# A minibinder on the strand edge and flanking helices of a response regulator

A phenylalanine projected from the C-terminal helix of the target, a response regulator from Catellatospora, into the binding site. Beside it ran the open edge of a β-sheet, and beyond that lay a second helix bearing a tyrosine. All structures and binding effects described here were computed, and none was measured.

Target sequence: MPDRSPLRILLVEDDAGDALLVADALDTFGLAESIFHVEDGDQALTFLQDASSPRPDLVLLDLNLPRVSGHTVLSAVKNDQRLSTIPVVVFSTSSNPDDVQASYGSHANAYVVKPQDIDGYDEVIGAIYRFFDEIALRSPAPAA

Starting binder sequence: MRIAVFFLESENFVIFLSLDPDLFPGLSPDTVASMVHTFLYELLEAYFSNGDDEEEREEFEEEIEEQTEELREELERR

Computed backbone of the complex, before any changes:
């Protein structure tokens, strides 16, 4: 069987309920140990900038974070040449046009509003996983 | 930088997908267009699961078909 590394996902989410829903949705793909969860923007930036931390293949980013906003995290990732190639998917309850426009202007790779029910949540997270897992499989990140 | 942007907006959701050529090195235009089509269709399924607003769903499906064909053609020109 070919050696296949699981997709590494940095989940930036302060709501423990939403984090559990994401982890549960991803569990069907065998990713429970490949999800790295941080609860605010400061922790996200520390994780991403720390050379001893695993480099994620995907960032799932909530915009409504305490202390350091999700917009600040997004901008920091996309303005750092070492990090800017990491896909960032904004996954947020917000449909606010200002949030959407700011995320687009800061070069988010996708913006997806959180569904209201658990079945929709599973379907959306599954779609995100399958799309970005296929990208990582065919276009592996440079070895560190 | 970006080669395509897909933007789907309704009263209850917003989706965009912004494509960067660096995400797809070595993938054929057909493969990329198919991946994007599948992604966007799966998202629509999540947001329109109860059958309400069938006309709106069909409009998004038509938009997805048109835009993924444009994506395929754009990638072929590269």
């Amino acid at each position: 069987m070919p050696d296949r590394s699981p997709l590494r996902i940095l989940l930036v989410e302060d709501d423990a309920g939403d984090a559990l829903l994401v982890a549960d949705a991803l569990d069907t793909f065998g990713l429970a140990e490949s999800i790295f969860h941080v609860e605010d923007g400061d922790q996200a930036l520390t994780f991403l900038q720390d050379a001893s931390s695993p480099r994620p293949d995907l960032v799932l980013l909530d915009l409504n974070l305490p202390r350091v906003s999700g917009h600040t995290v997004l901008s920091a990732v996309k303005n750092d040449q070492r990090l800017s190639t990491i896909p960032v998917v904004v996954f947020s309850t917000s449909s606010n046009p200002d949030d959407v426009q700011a995320s687009y202007g800061s070069h988010a790779n996708a913006y997806v509003v959180k569904p209201q029910d658990i079945d929709g949540y599973d379907e959306v997270i599954g779609a995100i996983y399958r799309f970005f897992d296929e990208i990582a499989l065919r276009s592996p990140a440079p070895a560190a | 930088m970006r080669i395509a942007v897909f933007f789907l907006e309704s009263e209850n959701f917003v989706i965009f997908l912004s494509l960067d050529p660096d995400l797809f090195p070595g993938l054929s235009p057909d493969t990329v267009a198919s991946m994007v089509h599948t992604f966007l269709y799966e998202l629509l399924e999540a947001y329109f699961s109860n059958g309400d607003d069938e006309e709106e769903r069909e409009e998004f499906e038509e938009e997805i078909e048109e835009q993924t064909e444009e994506l395929r053609e754009e990638l072929e020109r590269r």

The binder had 78 residues, so every higher residue number belongs to the target. Its second strand extended the target's sheet, with backbone hydrogen bonds from V14, F16 and S18 to V113, Y111 and N109, respectively. On one side, F16 lay against the helix carrying Y104. On the other, the binder's first helix and the preceding loop covered the projecting phenylalanine, F131, and its neighbours. Each trial altered the template, meaning the best design so far, and was compared with it.

## The paired strand and the first helix

Trial 1, F16L+S18A, left predicted binding essentially unchanged. F16 had filled a pocket lined by target V100, S103, Y104, A108, A110 and Y111. Leucine reached only the tyrosines, while A18 added packing on Y104, and both kept their backbone bonds. A smaller hydrophobic residue seemed tolerable in this pairing, but the starting design remained the template.

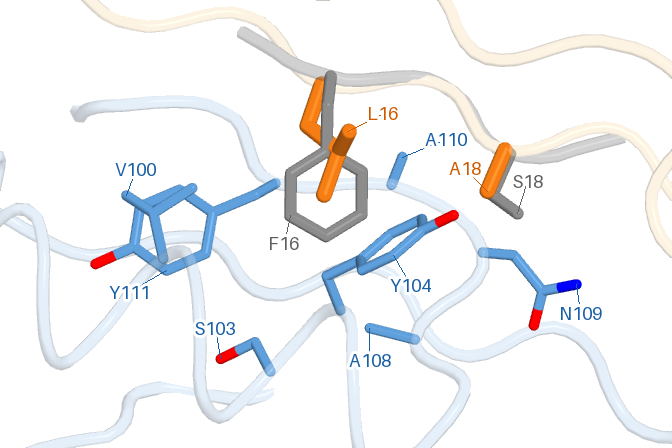
F16L+S18A near target Y104, N109 and Y111, with old side chains gray, new ones orange and target residues blue. In every panel, a dashed line is a polar contact in that particular model; the description keeps to bonds found in a majority of the models.

Trial 2, F39Y+Y47R, produced a large predicted loss. In the first helix, Y47 had packed against target P115 and V124 and hydrogen-bonded to the V113 backbone, whereas arginine made no lasting contact. The neighbouring strand bond from V14 also disappeared. Y39 still met A127, I128 and F131, although burying a hydroxyl among these nonpolar residues may have added to the cost.

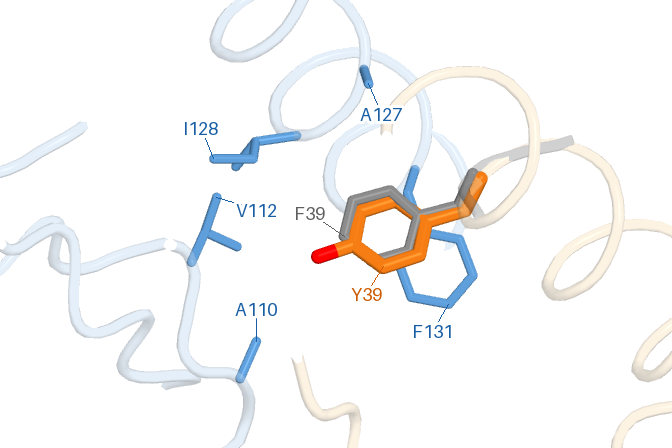
F39Y beside target A127, I128 and F131.

A predicted loss followed V14A+L17G in trial 3. Alanine gave up valine's packing on target S95 and V100 and its backbone bond to V113, and glycine could not reach F131 as leucine had. Both new residues also favor β-structure less, so the paired strand may have become less stable.

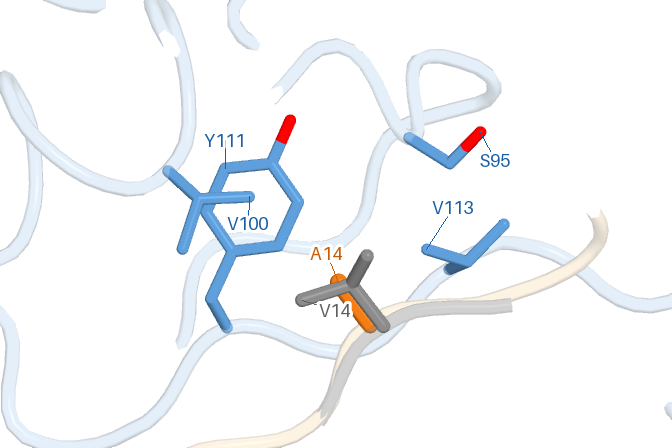
V14A near target S95, V100 and V113.

## Both sides of the sheet

In trial 4, L23T+M35F made little predicted difference. F35 lay on target F131 and E134, just as methionine had. In the loop, T23 settled against I135, which leucine had only grazed, but F24 lost its contacts with F131 and I135. The loop appeared to have traded one patch of packing for another.

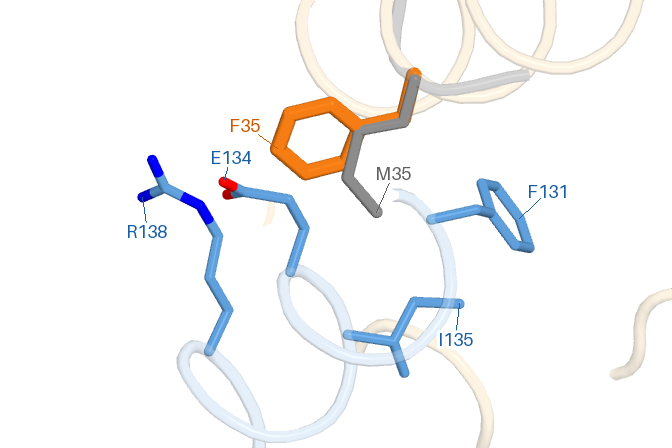
M35F beside target F131, E134 and I135.

Trial 5 combined F16A+L27D and gave a predicted loss. Alanine preserved the backbone bond to target Y111 but vacated the pocket, and L17 came away from F131. In the loop, D27 added a salt bridge to R138. Exposed ion pairs compete with water, and this one probably could not repay the lost hydrophobic burial.

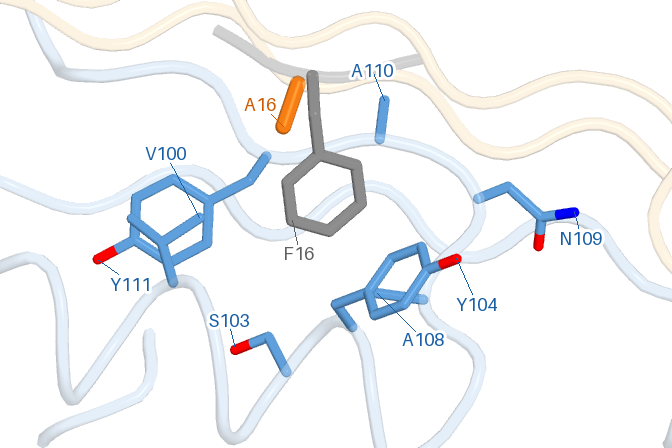
F16A among target V100, Y104 and Y111.

With F16W+A46W, trial 6 suffered a large predicted loss. W16 touched the same pocket residues as phenylalanine. W46, in the first helix, pressed on target P115, G120, E123 and V124 where alanine had made little contact, while L43 lost V112 and Y47 lost P115. The bulky ring may have wedged the helix away, though crowding at position 16 could not be excluded.

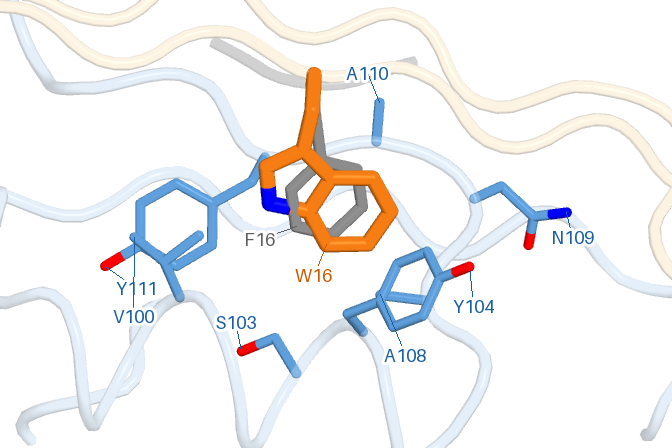
F16W among target V100, Y104, A108 and Y111.

Trial 7, L17M+Y47V, registered a predicted loss. Methionine maintained the strand's contact with target F131, but V47 offered neither tyrosine's reach to P115 and V124 nor its hydrogen bond. Across the site, Y104 lost packing from V5 and a hydrogen bond from R2. Removal of the tyrosine was the likelier cause, consistent with trial 2.

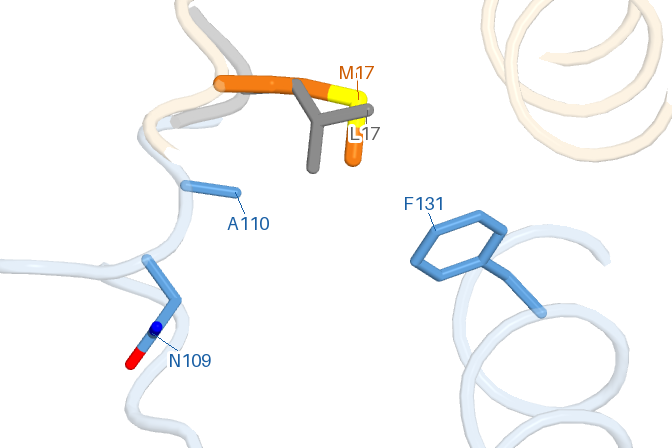
L17M near target N109, A110 and F131.

The predicted loss from N12F+L43S in trial 8 was large. The binder could no longer be placed reliably, so its new contacts were unknown. L43 had rested on target V112, V124 and A127, while loop residue N12 had merely brushed V113. A small polar serine would suit that hydrophobic patch poorly, but the replacements were not tested separately.

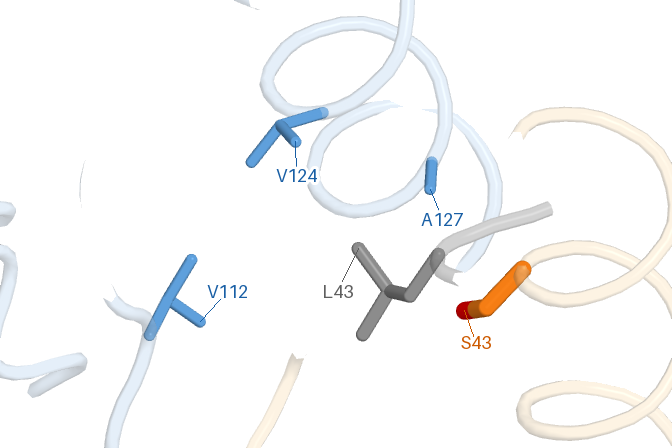
L43S with target V112, V124 and A127.

## The rim of the site

R2I+L17V, in trial 9, was roughly neutral for predicted binding. Near the binder's N-terminus, isoleucine surrendered arginine's hydrogen bonds and packing with target Y104 and H107. V17 fell short of F131, and A46 picked up G120. The lost contacts therefore looked dispensable, perhaps because water could readily replace the polar ones and other residues still covered F131.

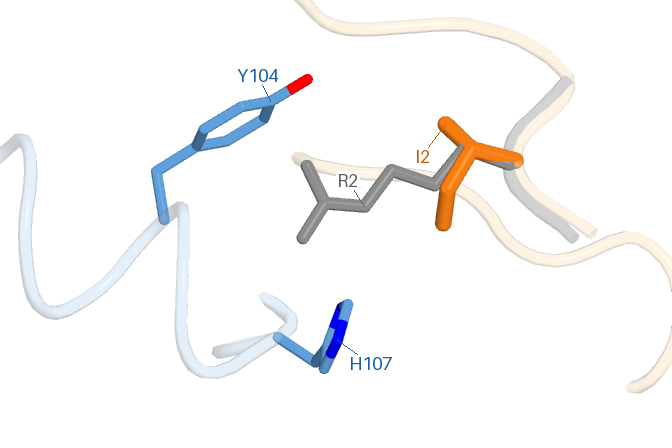
R2I near target Y104 and H107.

Trial 10, H37R+E42L, brought a predicted gain. In the first helix, L42 gave up glutamate's salt bridge to target R130 but stayed against A127, and A46 gained contact with G120. Leucine plausibly suited the methyl group of A127 better than a charged side chain did. Position 37 had no stable target contact before or after, although an indirect contribution remained possible. This design became the template.

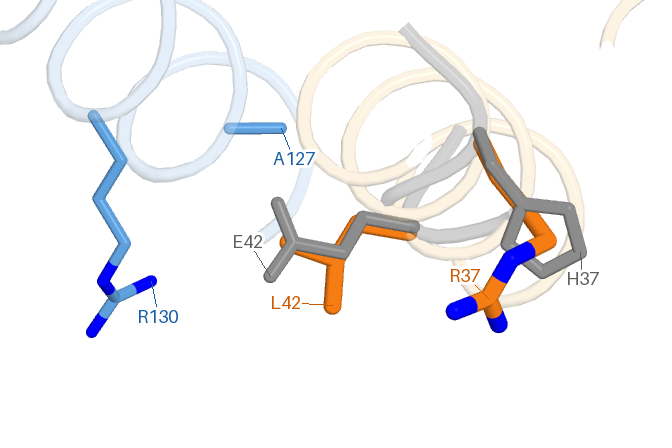
H37R+E42L with target A127 and R130.

Predicted binding held about level with E9R+L27I in trial 11. R9, on the first strand, came just within reach of target S95 and P97, where glutamate had made no steady contact. I27 leaned on R138 as leucine had, T31 joined it there, and P25 met P140. These peripheral additions brought no evident benefit, and neither replacement was kept.

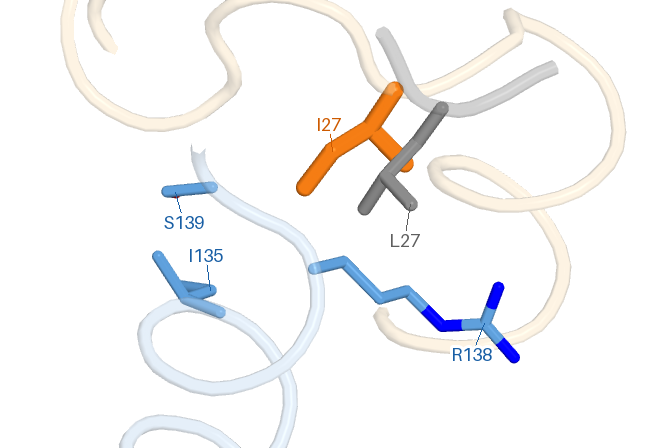
L27I beside target I135, R138 and S139.

Trial 12, S18V+E63A, ended in a predicted loss. V18 retained the backbone bond to target N109 and added packing on Y104, while A46 lost G120. Position 63, in the second helix, stayed clear of the target with either side chain. The contacts did not readily explain the result.

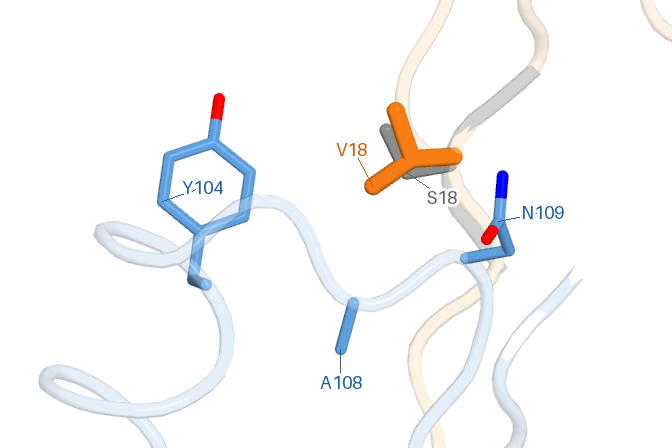
S18V near target Y104, A108 and N109.

For L23F+P25E in trial 13, the outcome was a predicted loss. F23 packed on target P87 and I135, improving on leucine's glancing contacts, but E25 scarcely reached R138, against which proline had rested in this template. F7 also lost V100, despite added packing from R2 and L19. Removing proline may have loosened the loop, or the larger ring may have shifted the binder.

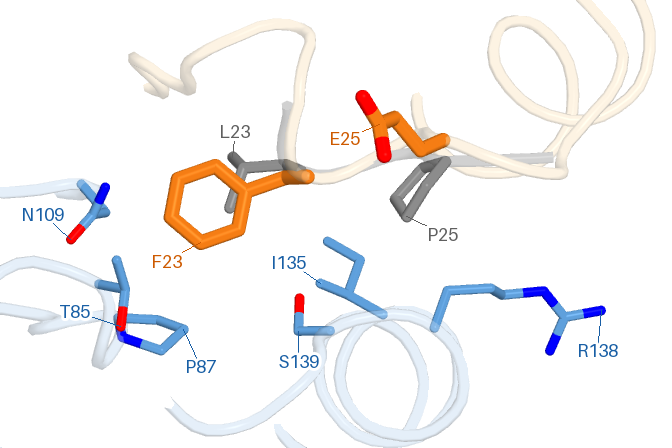
L23F+P25E near target P87, I135 and R138.

## The strand edge and its pockets

Trial 14, I15V+F16D, incurred a large predicted loss. Position 15 only skimmed target Y111 with either residue. D16 kept the backbone bond but packed on V100 alone, and contacts from L17 and A46 fell away. A carboxylate is costly to strip of water, and this largely nonpolar pocket probably offered little in return.

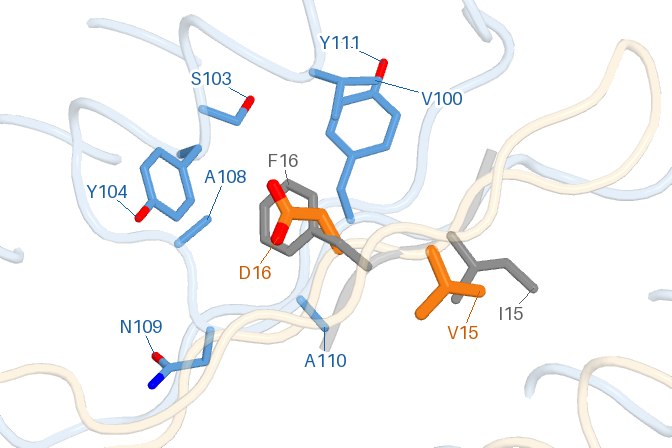
I15V+F16D beside target V100, Y104 and Y111.

S18F+Y47F led to a predicted loss in trial 15. F18 added packing on target Y104 and N109. F47 preserved the ring contacts with P115 and V124 but, lacking a hydroxyl, lost the bond to the V113 backbone, and the bond from A46 to E123 also vanished. This suggested a role for the hydroxyl, although trial 12 had also paired a bulkier residue 18 with a loss.

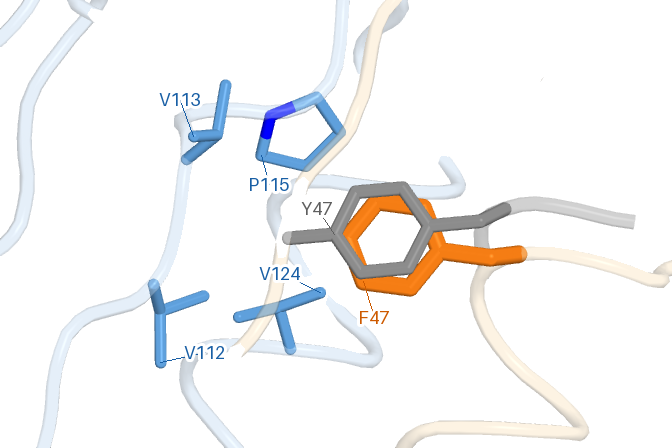
Y47F beside target V113, P115 and V124.

Trial 16 introduced V14N+L27N, with a predicted loss. N14 still touched target S95 and V100, but its backbone no longer bonded to V113. N27 stayed on R138 and added a hydrogen bond. As with alanine in trial 3, removing the β-branched valine may have frayed this end of the strand pairing.

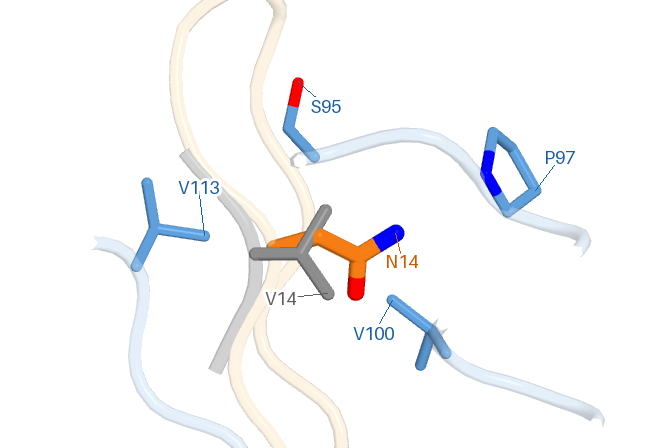
V14N near target S95, V100 and V113.

A large predicted loss accompanied R2Q+F16Y in trial 17. Glutamine lost arginine's hold on target Y104. Y16 formed a hydrogen bond to the A108 backbone but withdrew from V100 and S103. Since R2 had seemed dispensable in trial 9, the tyrosine was the stronger suspect, its hydroxyl perhaps drawing the ring out of position.

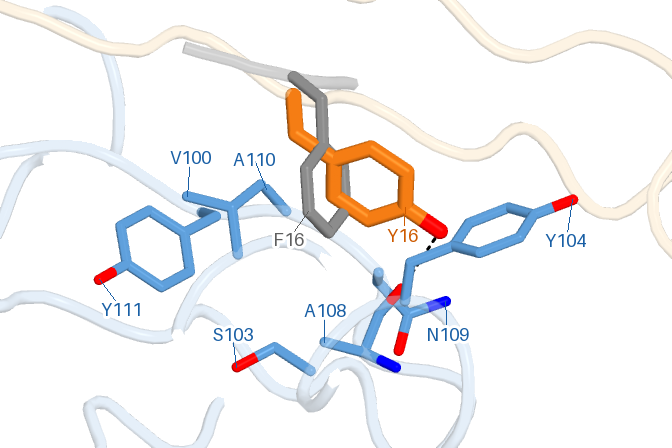
F16Y among target V100, S103, Y104 and A108.

## Along the target's C-terminal helix

In trial 18, F13L+F39Y resulted in a large predicted loss. Strand residue F13 had only brushed target S95 and V113, and leucine made no consistent contact. Y39 kept phenylalanine's neighbours, A127, I128 and F131, yet F7 lost V100 and V14 lost its bond to V113. That bond had also broken in trial 2, suggesting that a hydroxyl at position 39 disturbed the wider fit.

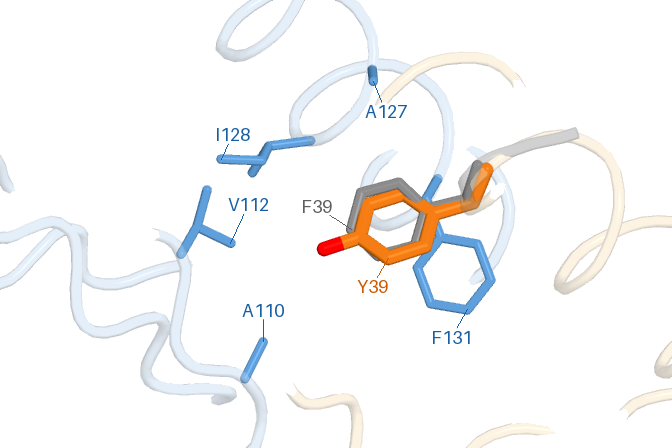
F39Y among target V112, A127, I128 and F131.

Trial 19, L19V+L27I, yielded a predicted gain. At the end of the paired strand, V19 dropped leucine's faint contact with target F131. I27 remained against R138, and T31 joined it. The same contacts with R138 had come without a gain in trial 11, so V19 or the combination may have mattered, possibly through valine's preference for β-structure. Both replacements were kept.

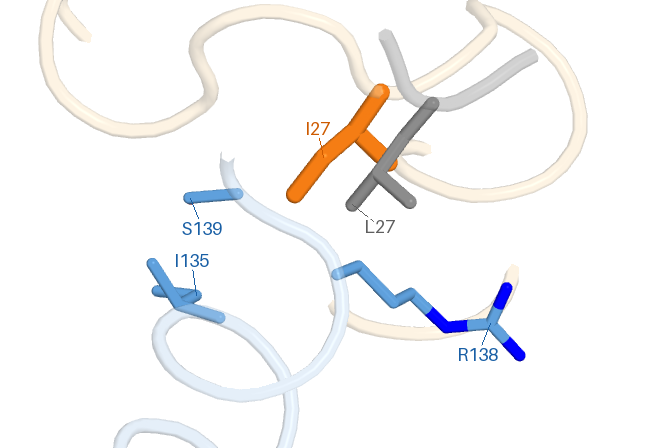
L27I with target I135, R138 and S139.

## The interface as a whole

The best design carried L19V+L27I+H37R+E42L. It showed a predicted gain over the start, and its interface was modelled with confidence.

Final binder sequence: MRIAVFFLESENFVIFLSVDPDLFPGISPDTVASMVRTFLYLLLEAYFSNGDDEEEREEFEEEIEEQTEELREELERR

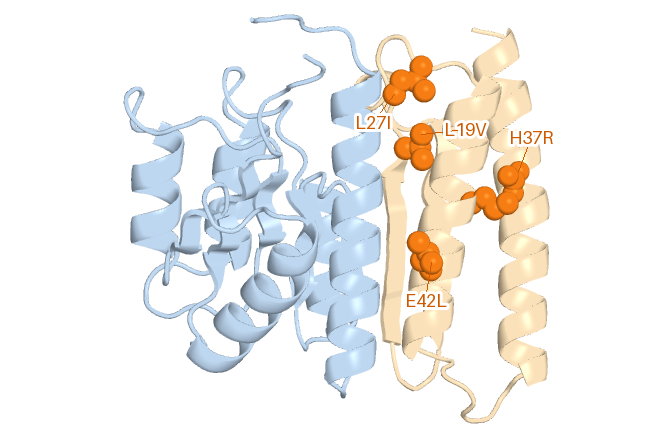
The whole final complex, with the target pale blue, the binder pale orange and side chains that differ from the start as orange spheres.

Because replacements came in pairs, the preferences of single positions remained inferences. The predictions favored a binder strand paired with target N109, Y111 and V113, carrying valine at position 14, a small residue at 18 and a hydrophobic side chain at 16. Phenylalanine suited that pocket and leucine was tolerated, whereas alanine, aspartate, tyrosine and tryptophan all appeared in predicted losses.

On the binder's first helix, the predictions favored phenylalanine at 39 against target F131, leucines at 42 and 43, a small residue at 46, and tyrosine at 47 to supply both a ring and a hydrogen bond. Positions 2, 17 and 35 seemed more forgiving. The loop fared best with proline at 25 and an aliphatic residue at 27, and new polar bonds to target R138 did not rescue the designs that carried them. The changes to avoid were those that put a hydroxyl or charge into the hydrophobic patches, added bulk where the helices met, or weakened the hydrogen bonds to the backbone of target V113.